Researcher: The target is an immunity protein from Enterobacterales: MERIDKNKFKVMLRDESIDDLLTILAPRMPLHRLDPLMIRSRKENITNTELIESFDKLYKAGILITGENGQVAKGPNWDEPEFIKSGKYN

The starting minibinder is: MEVVRENRDFIIRGTRDEDGDVYIRVKIKNEPEIEFEFKKGQDPGVLKIVYVLREKAKVDLKIVKALVSEIIDIVREFKLDPEENAYRALLQ

Modeller: All structures and binding outcomes here are computed, not measured.

Researcher: What does L47I+K65E do to the binder?

Modeller: Binder Leu47 nestles among target Leu22, Leu31, Leu34, Asp35, Leu51 and Phe55, with a backbone hydrogen bond to Asp35. Binder Lys65 lies against target Ile52 and forms a salt bridge with Glu53. The pair is predicted to impair binding, so the starting design remains the current lead. No reliable pose emerges. Isoleucine's branching may fit poorly, or glutamate may repel target Glu53.

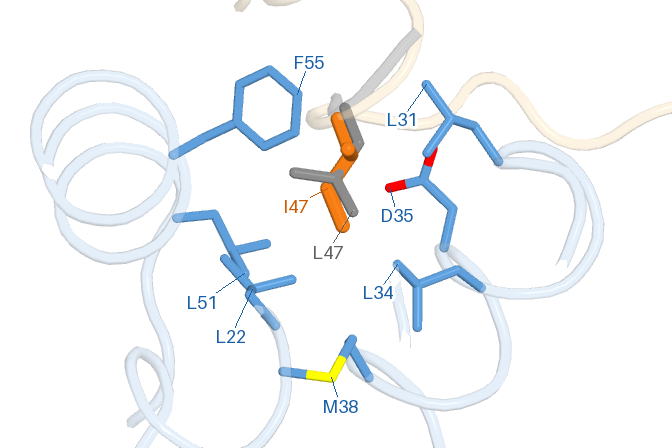
L47I, with the old side chain gray, the new one orange and target residues blue, including Leu31, Leu34 and Phe55. These views use one predicted model apiece and draw its polar contacts as dashes; the text goes by what most predictions agree on, which may be fewer bonds.

Researcher: And L47I+K65Y, at those same contacts?

Modeller: This variant is far inferior by the score and cannot be placed with confidence. Tyrosine cannot keep the salt bridge, but neither mutation is tested alone, so the blame is unresolved.

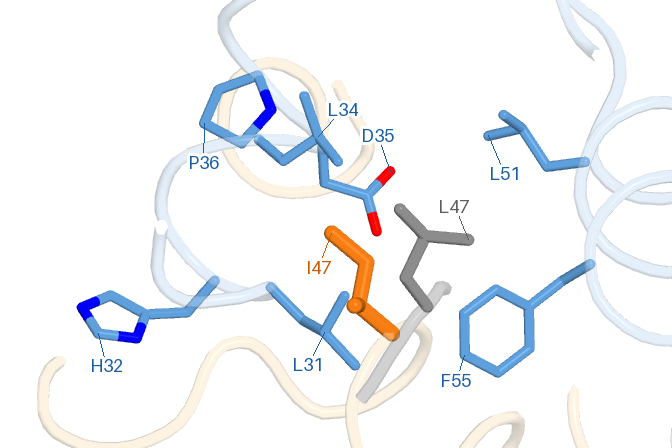
L47I beside target Leu31, Leu34, Asp35 and Phe55.

Researcher: What about L47E+I72W?

Modeller: Besides that leucine, it replaces binder Ile72, which only grazes target Asn48. It is predicted to impair binding greatly, leaving the pose uncertain. Burying a charge among leucines is probably costly, though the bulky tryptophan could contribute.

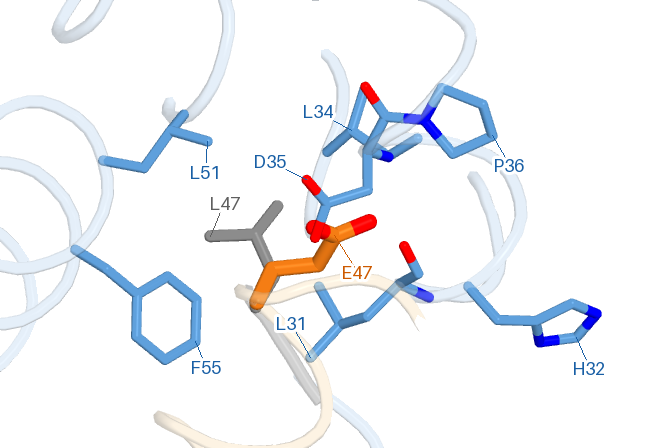
L47E beside target Leu31, Leu34, Leu51 and Phe55.

Researcher: How does N85Q fare?

Modeller: Binder Asn85, in the third helix, has no lasting target contact. The variant is inferior by the score and lacks a dependable pose. The contacts do not explain why.

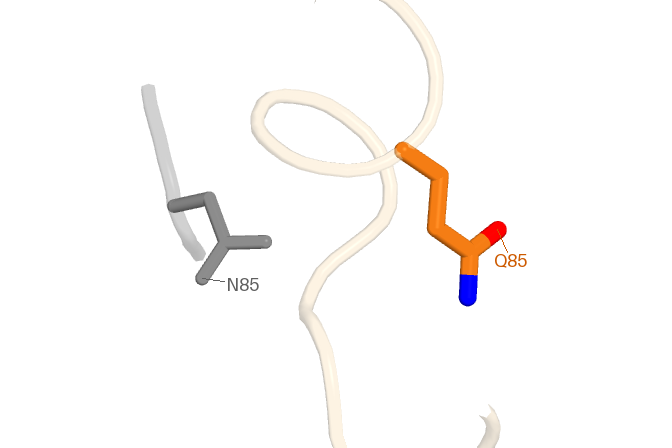
N85Q, with no target residue near enough to draw.

Researcher: And V46F?

Modeller: Binder Val46 begins the first helix, touching target Asn48, Leu51 and Ile52 while its backbone bonds to Asp35. Phenylalanine is predicted to impair binding severely, so the starting design stays. The new contacts are uncertain, but the ring may be too large for this spot.

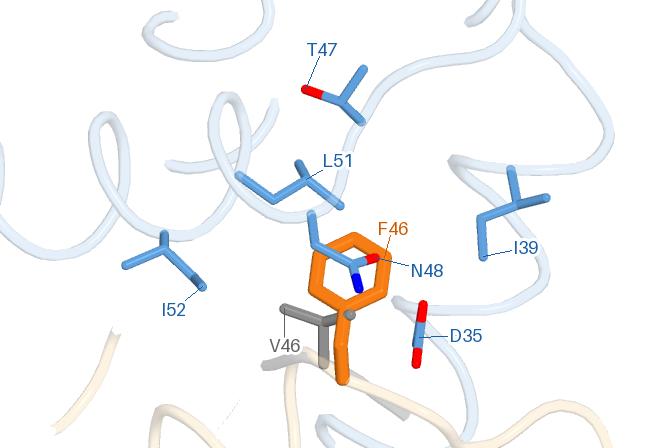
V46F near target Asp35, Asn48, Leu51 and Ile52.

Researcher: What happens with V46P+K56N?

Modeller: The same valine changes along with binder Lys56, a first-helix residue with no stable target contact. This variant is far superior by the score and becomes the current lead. Binder Pro46 keeps valine's packing but, having no amide hydrogen, loses the bond to target Asp35. Binder Lys48 now makes a backbone bond to that aspartate and touches target Leu31, while binder Asp43 gains a salt bridge with target Arg40. Binder Arg54 is no longer close to the like charge of target Lys60, and binder Tyr51 and Glu55 stop touching target Tyr59. Proline may steady the start of the helix, although its effect cannot be separated from that of K56N.

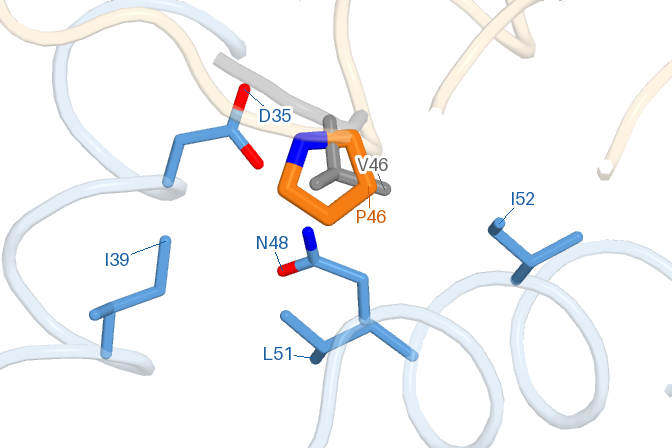
V46P near target Asp35, Asn48, Leu51 and Ile52.

Researcher: What does R16K+Q42E do on that background?

Modeller: Binder Arg16, on a strand, makes no persistent contact, and Gln42, in a binder loop, just brushes target His32. The pair is predicted to improve binding and is carried forward. The new residues are no more engaged than the old, and binder Lys48 loses its contact with target Leu31, so the interface offers no clear reason.

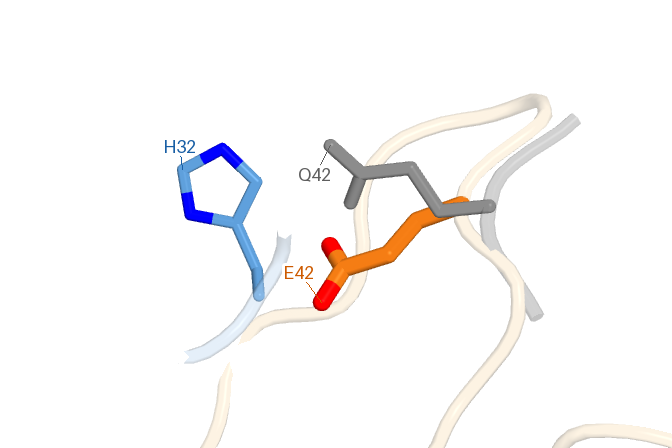
Q42E beside target His32.

Researcher: And Y87K?

Modeller: Binder Tyr87, in the third helix, has no regular partner on the target. The variant is superior by the score, so Y87K joins the current lead. Lysine finds no partner either, leaving the gain unexplained by contacts.

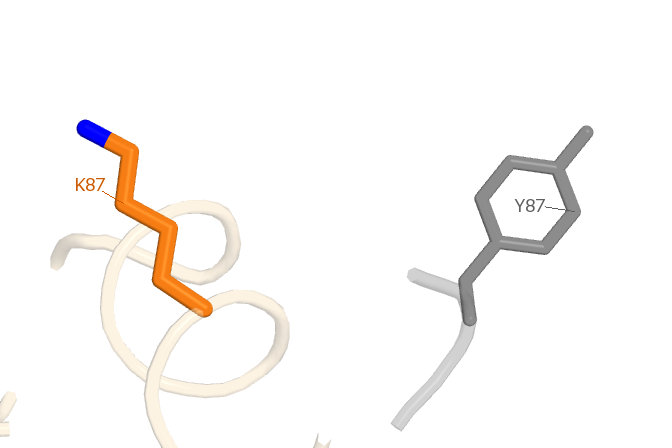
Y87K, with no target residue within drawing range.

Researcher: What about V50A?

Modeller: Binder Val50, in the first helix, rests against target Ile52 and Phe55. Predicted binding is essentially unchanged, and valine stays. Alanine reaches only Ile52. Elsewhere, binder Pro46 trades target Leu51 for Asp35, binder Lys48 replaces Leu47 against target Leu31, and binder Lys65 leaves target Ile52. The interface may settle enough to offset the smaller side chain.

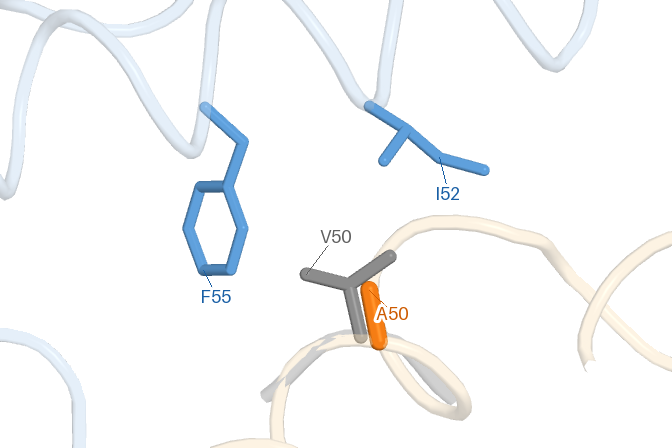
V50A beside target Ile52 and Phe55.

Researcher: And K79Q?

Modeller: Binder Lys79, in the second helix, does not consistently touch the target. The variant is about level by the score and is not kept. Glutamine also stays out of the interface, which probably accounts for that.

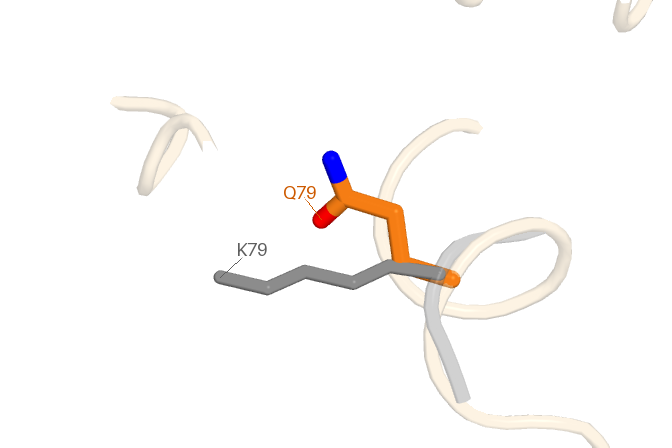
K79Q, with no target residue close enough to show.

Researcher: How does G45F+K65R compare?

Modeller: Binder Gly45, in the loop before the first helix, skims target Asp35, while binder Lys65 meets target Ile52 and Glu53. Together the mutations are predicted to impair binding greatly, and no trustworthy pose results. Arginine preserves the charge, so crowding or loop strain from phenylalanine is plausible, but either mutation could be responsible.

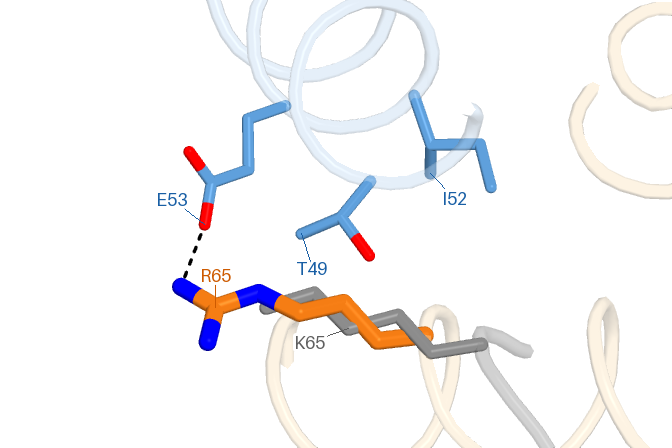
K65R near target Thr49, Ile52 and Glu53.

Researcher: What about E6K+Y51F?

Modeller: Binder Glu6, on the first strand, has no sustained target contact. Binder Tyr51, in the first helix, lies against target Leu31, Phe55, Thr66 and Val72 and hydrogen-bonds to the backbone of Gly70. By the score this variant is far inferior, and its placement is unresolved. Phenylalanine lacks the hydroxyl for that bond, though the charge reversal might also matter.

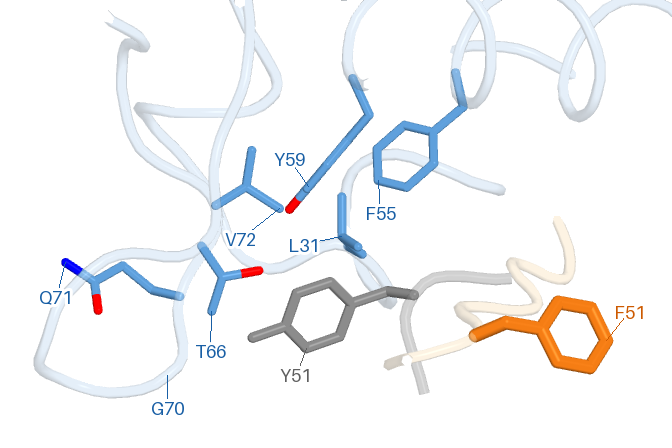
Y51F near target Leu31, Phe55, Gly70 and Val72.

Researcher: And Y51F alone?

Modeller: Removing just that hydroxyl is predicted to impair binding severely. There is no reliable pose to inspect, but this mutation suffices for a large loss. The bond to target Gly70 probably anchors the ring and satisfies a backbone group that the ring would otherwise shield from water without compensation.

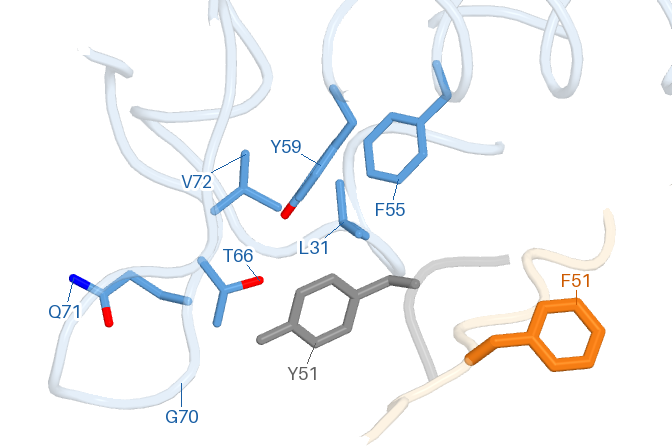
Y51F beside target Thr66, Gly70 and Val72.

Researcher: What does P46T do?

Modeller: Binder Pro46 sits against target Asn48, Leu51 and Ile52. Threonine is far inferior by the score, with no well-defined pose, so proline stays. Binder Asn56 is present in both designs, which shows that position 46 matters in itself. A compact, nonpolar residue seems to suit it, perhaps especially a rigid one.

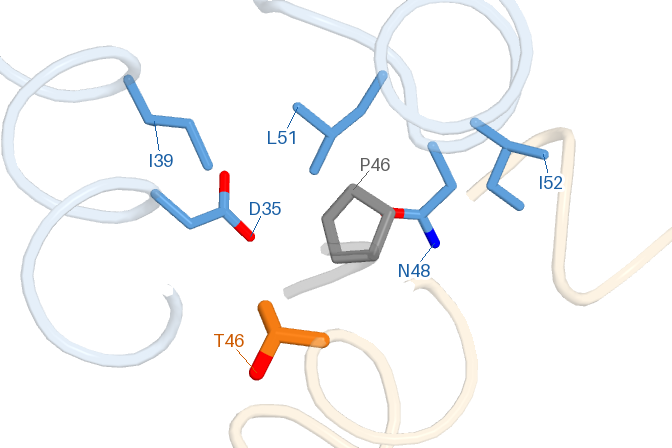
P46T near target Asn48, Leu51 and Ile52.

Researcher: And F10Y+Y51F?

Modeller: Binder Phe10 is a strand residue without lasting target contact, and Tyr51 supplies the bond to target Gly70. The combination is predicted to impair binding greatly. Its pose is uncertain, and Y51F could account for the loss.

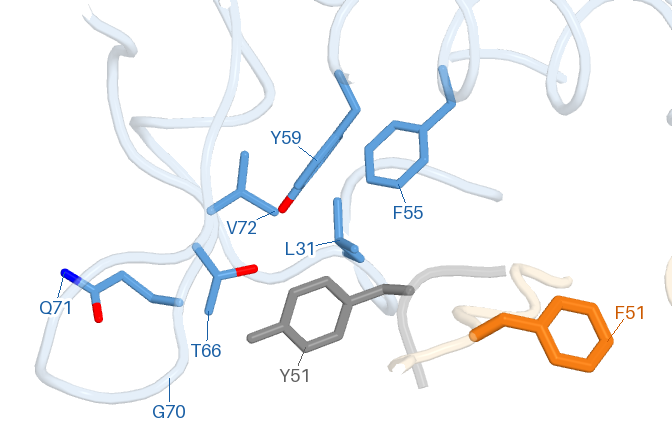
Y51F with target Phe55, Tyr59 and Gly70.

Researcher: How about Y51F+V68A?

Modeller: Alongside the tyrosine, this changes binder Val68, which touches target Ile52 from the second helix. The variant is far inferior by the score and has no convincing placement. Any cost of trimming valine is hidden by the likely cost of losing the hydroxyl.

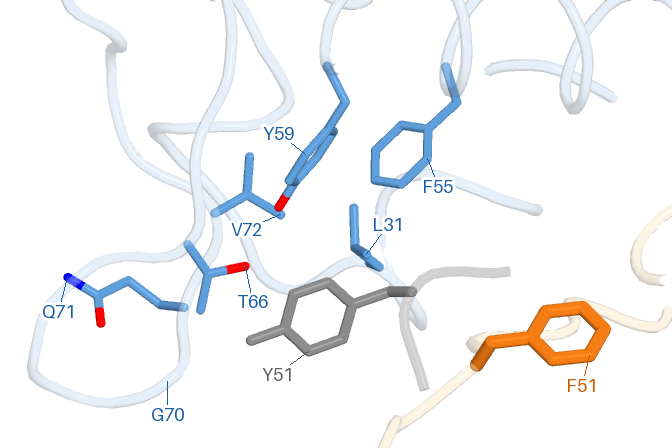
Y51F with target Leu31, Thr66 and Gly70.

Researcher: And E35P+Y51F?

Modeller: The same tyrosine changes with binder Glu35, a strand residue lacking a steady target partner. This pair is also predicted to impair binding sharply, so the current lead keeps Tyr51. The new contacts cannot be read reliably. Proline could disturb the strand, but Y51F is explanation enough.

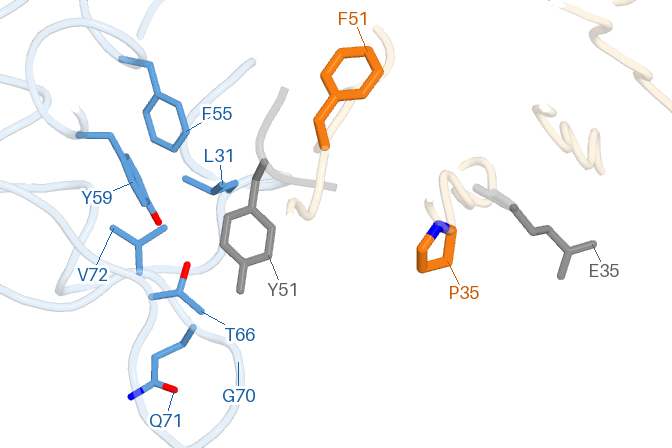
E35P+Y51F, with target Phe55, Thr66, Gly70 and Val72.

Researcher: What does S69N do?

Modeller: Binder Ser69, in the second helix, makes no consistent target contact. Predicted binding stays about the same, and serine is retained. Asparagine adds a hydrogen bond to target Asn48, which may merely replace bonds to water.

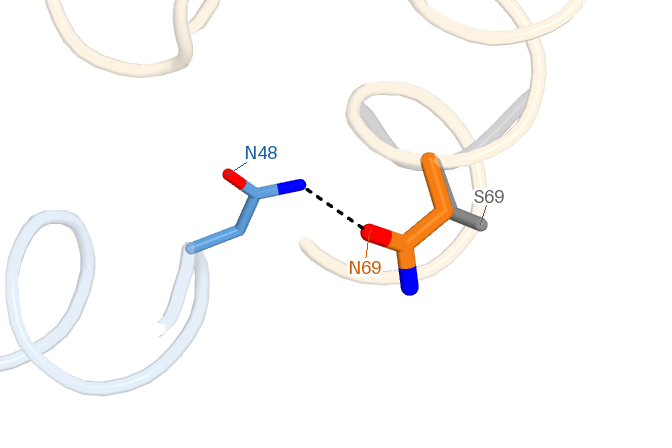
S69N beside target Asn48.

Researcher: Which design is best overall?

Modeller: The one carrying R16K+Q42E+V46P+K56N+Y87K. It is far superior to the start by the score, and its interface is confidently predicted.

Its sequence is: MEVVRENRDFIIRGTKDEDGDVYIRVKIKNEPEIEFEFKKGEDPGPLKIVYVLRENAKVDLKIVKALVSEIIDIVREFKLDPEENAKRALLQ

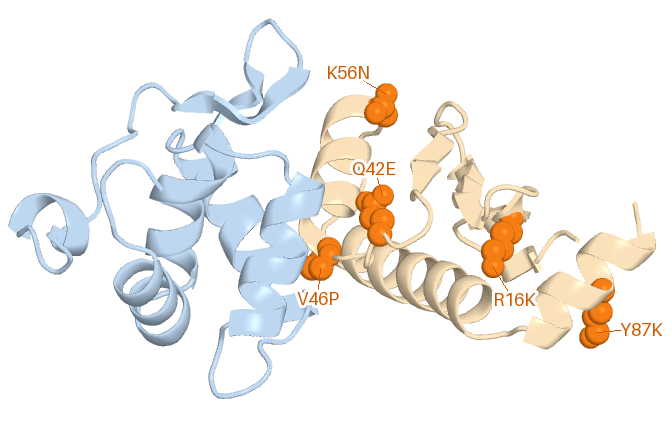
The final complex, with the target pale blue, the binder pale orange and side chains that differ from the start as orange spheres.

Researcher: What does this target want from a binder?

Modeller: The predictions favor a first helix that presents compact Pro46 to target Leu51 and Ile52, and Leu47 to the target's leucine cluster and Phe55. The binder's backbone at Leu47 and Lys48 bonds to target Asp35. The clearest preference is for binder Tyr51, with its ring against the target and its hydroxyl reaching target Gly70. Around this core, binder Asp43, Arg54 and Lys65 pair with target Arg40, Asp56 and Glu53 respectively, though none of these bridges is tested alone. Binder Val50 and Val68 cover target Ile52, and position 50 tolerates alanine.

In the binder, the predictions argue against phenylalanine at 51, phenylalanine or threonine at 46 and glutamine at 85. Replacing Gly45, Leu47 or Lys65 also looks risky, on evidence from paired mutations only. Positions outside the interface can shift predicted binding either way, while an extra hydrogen bond need not help.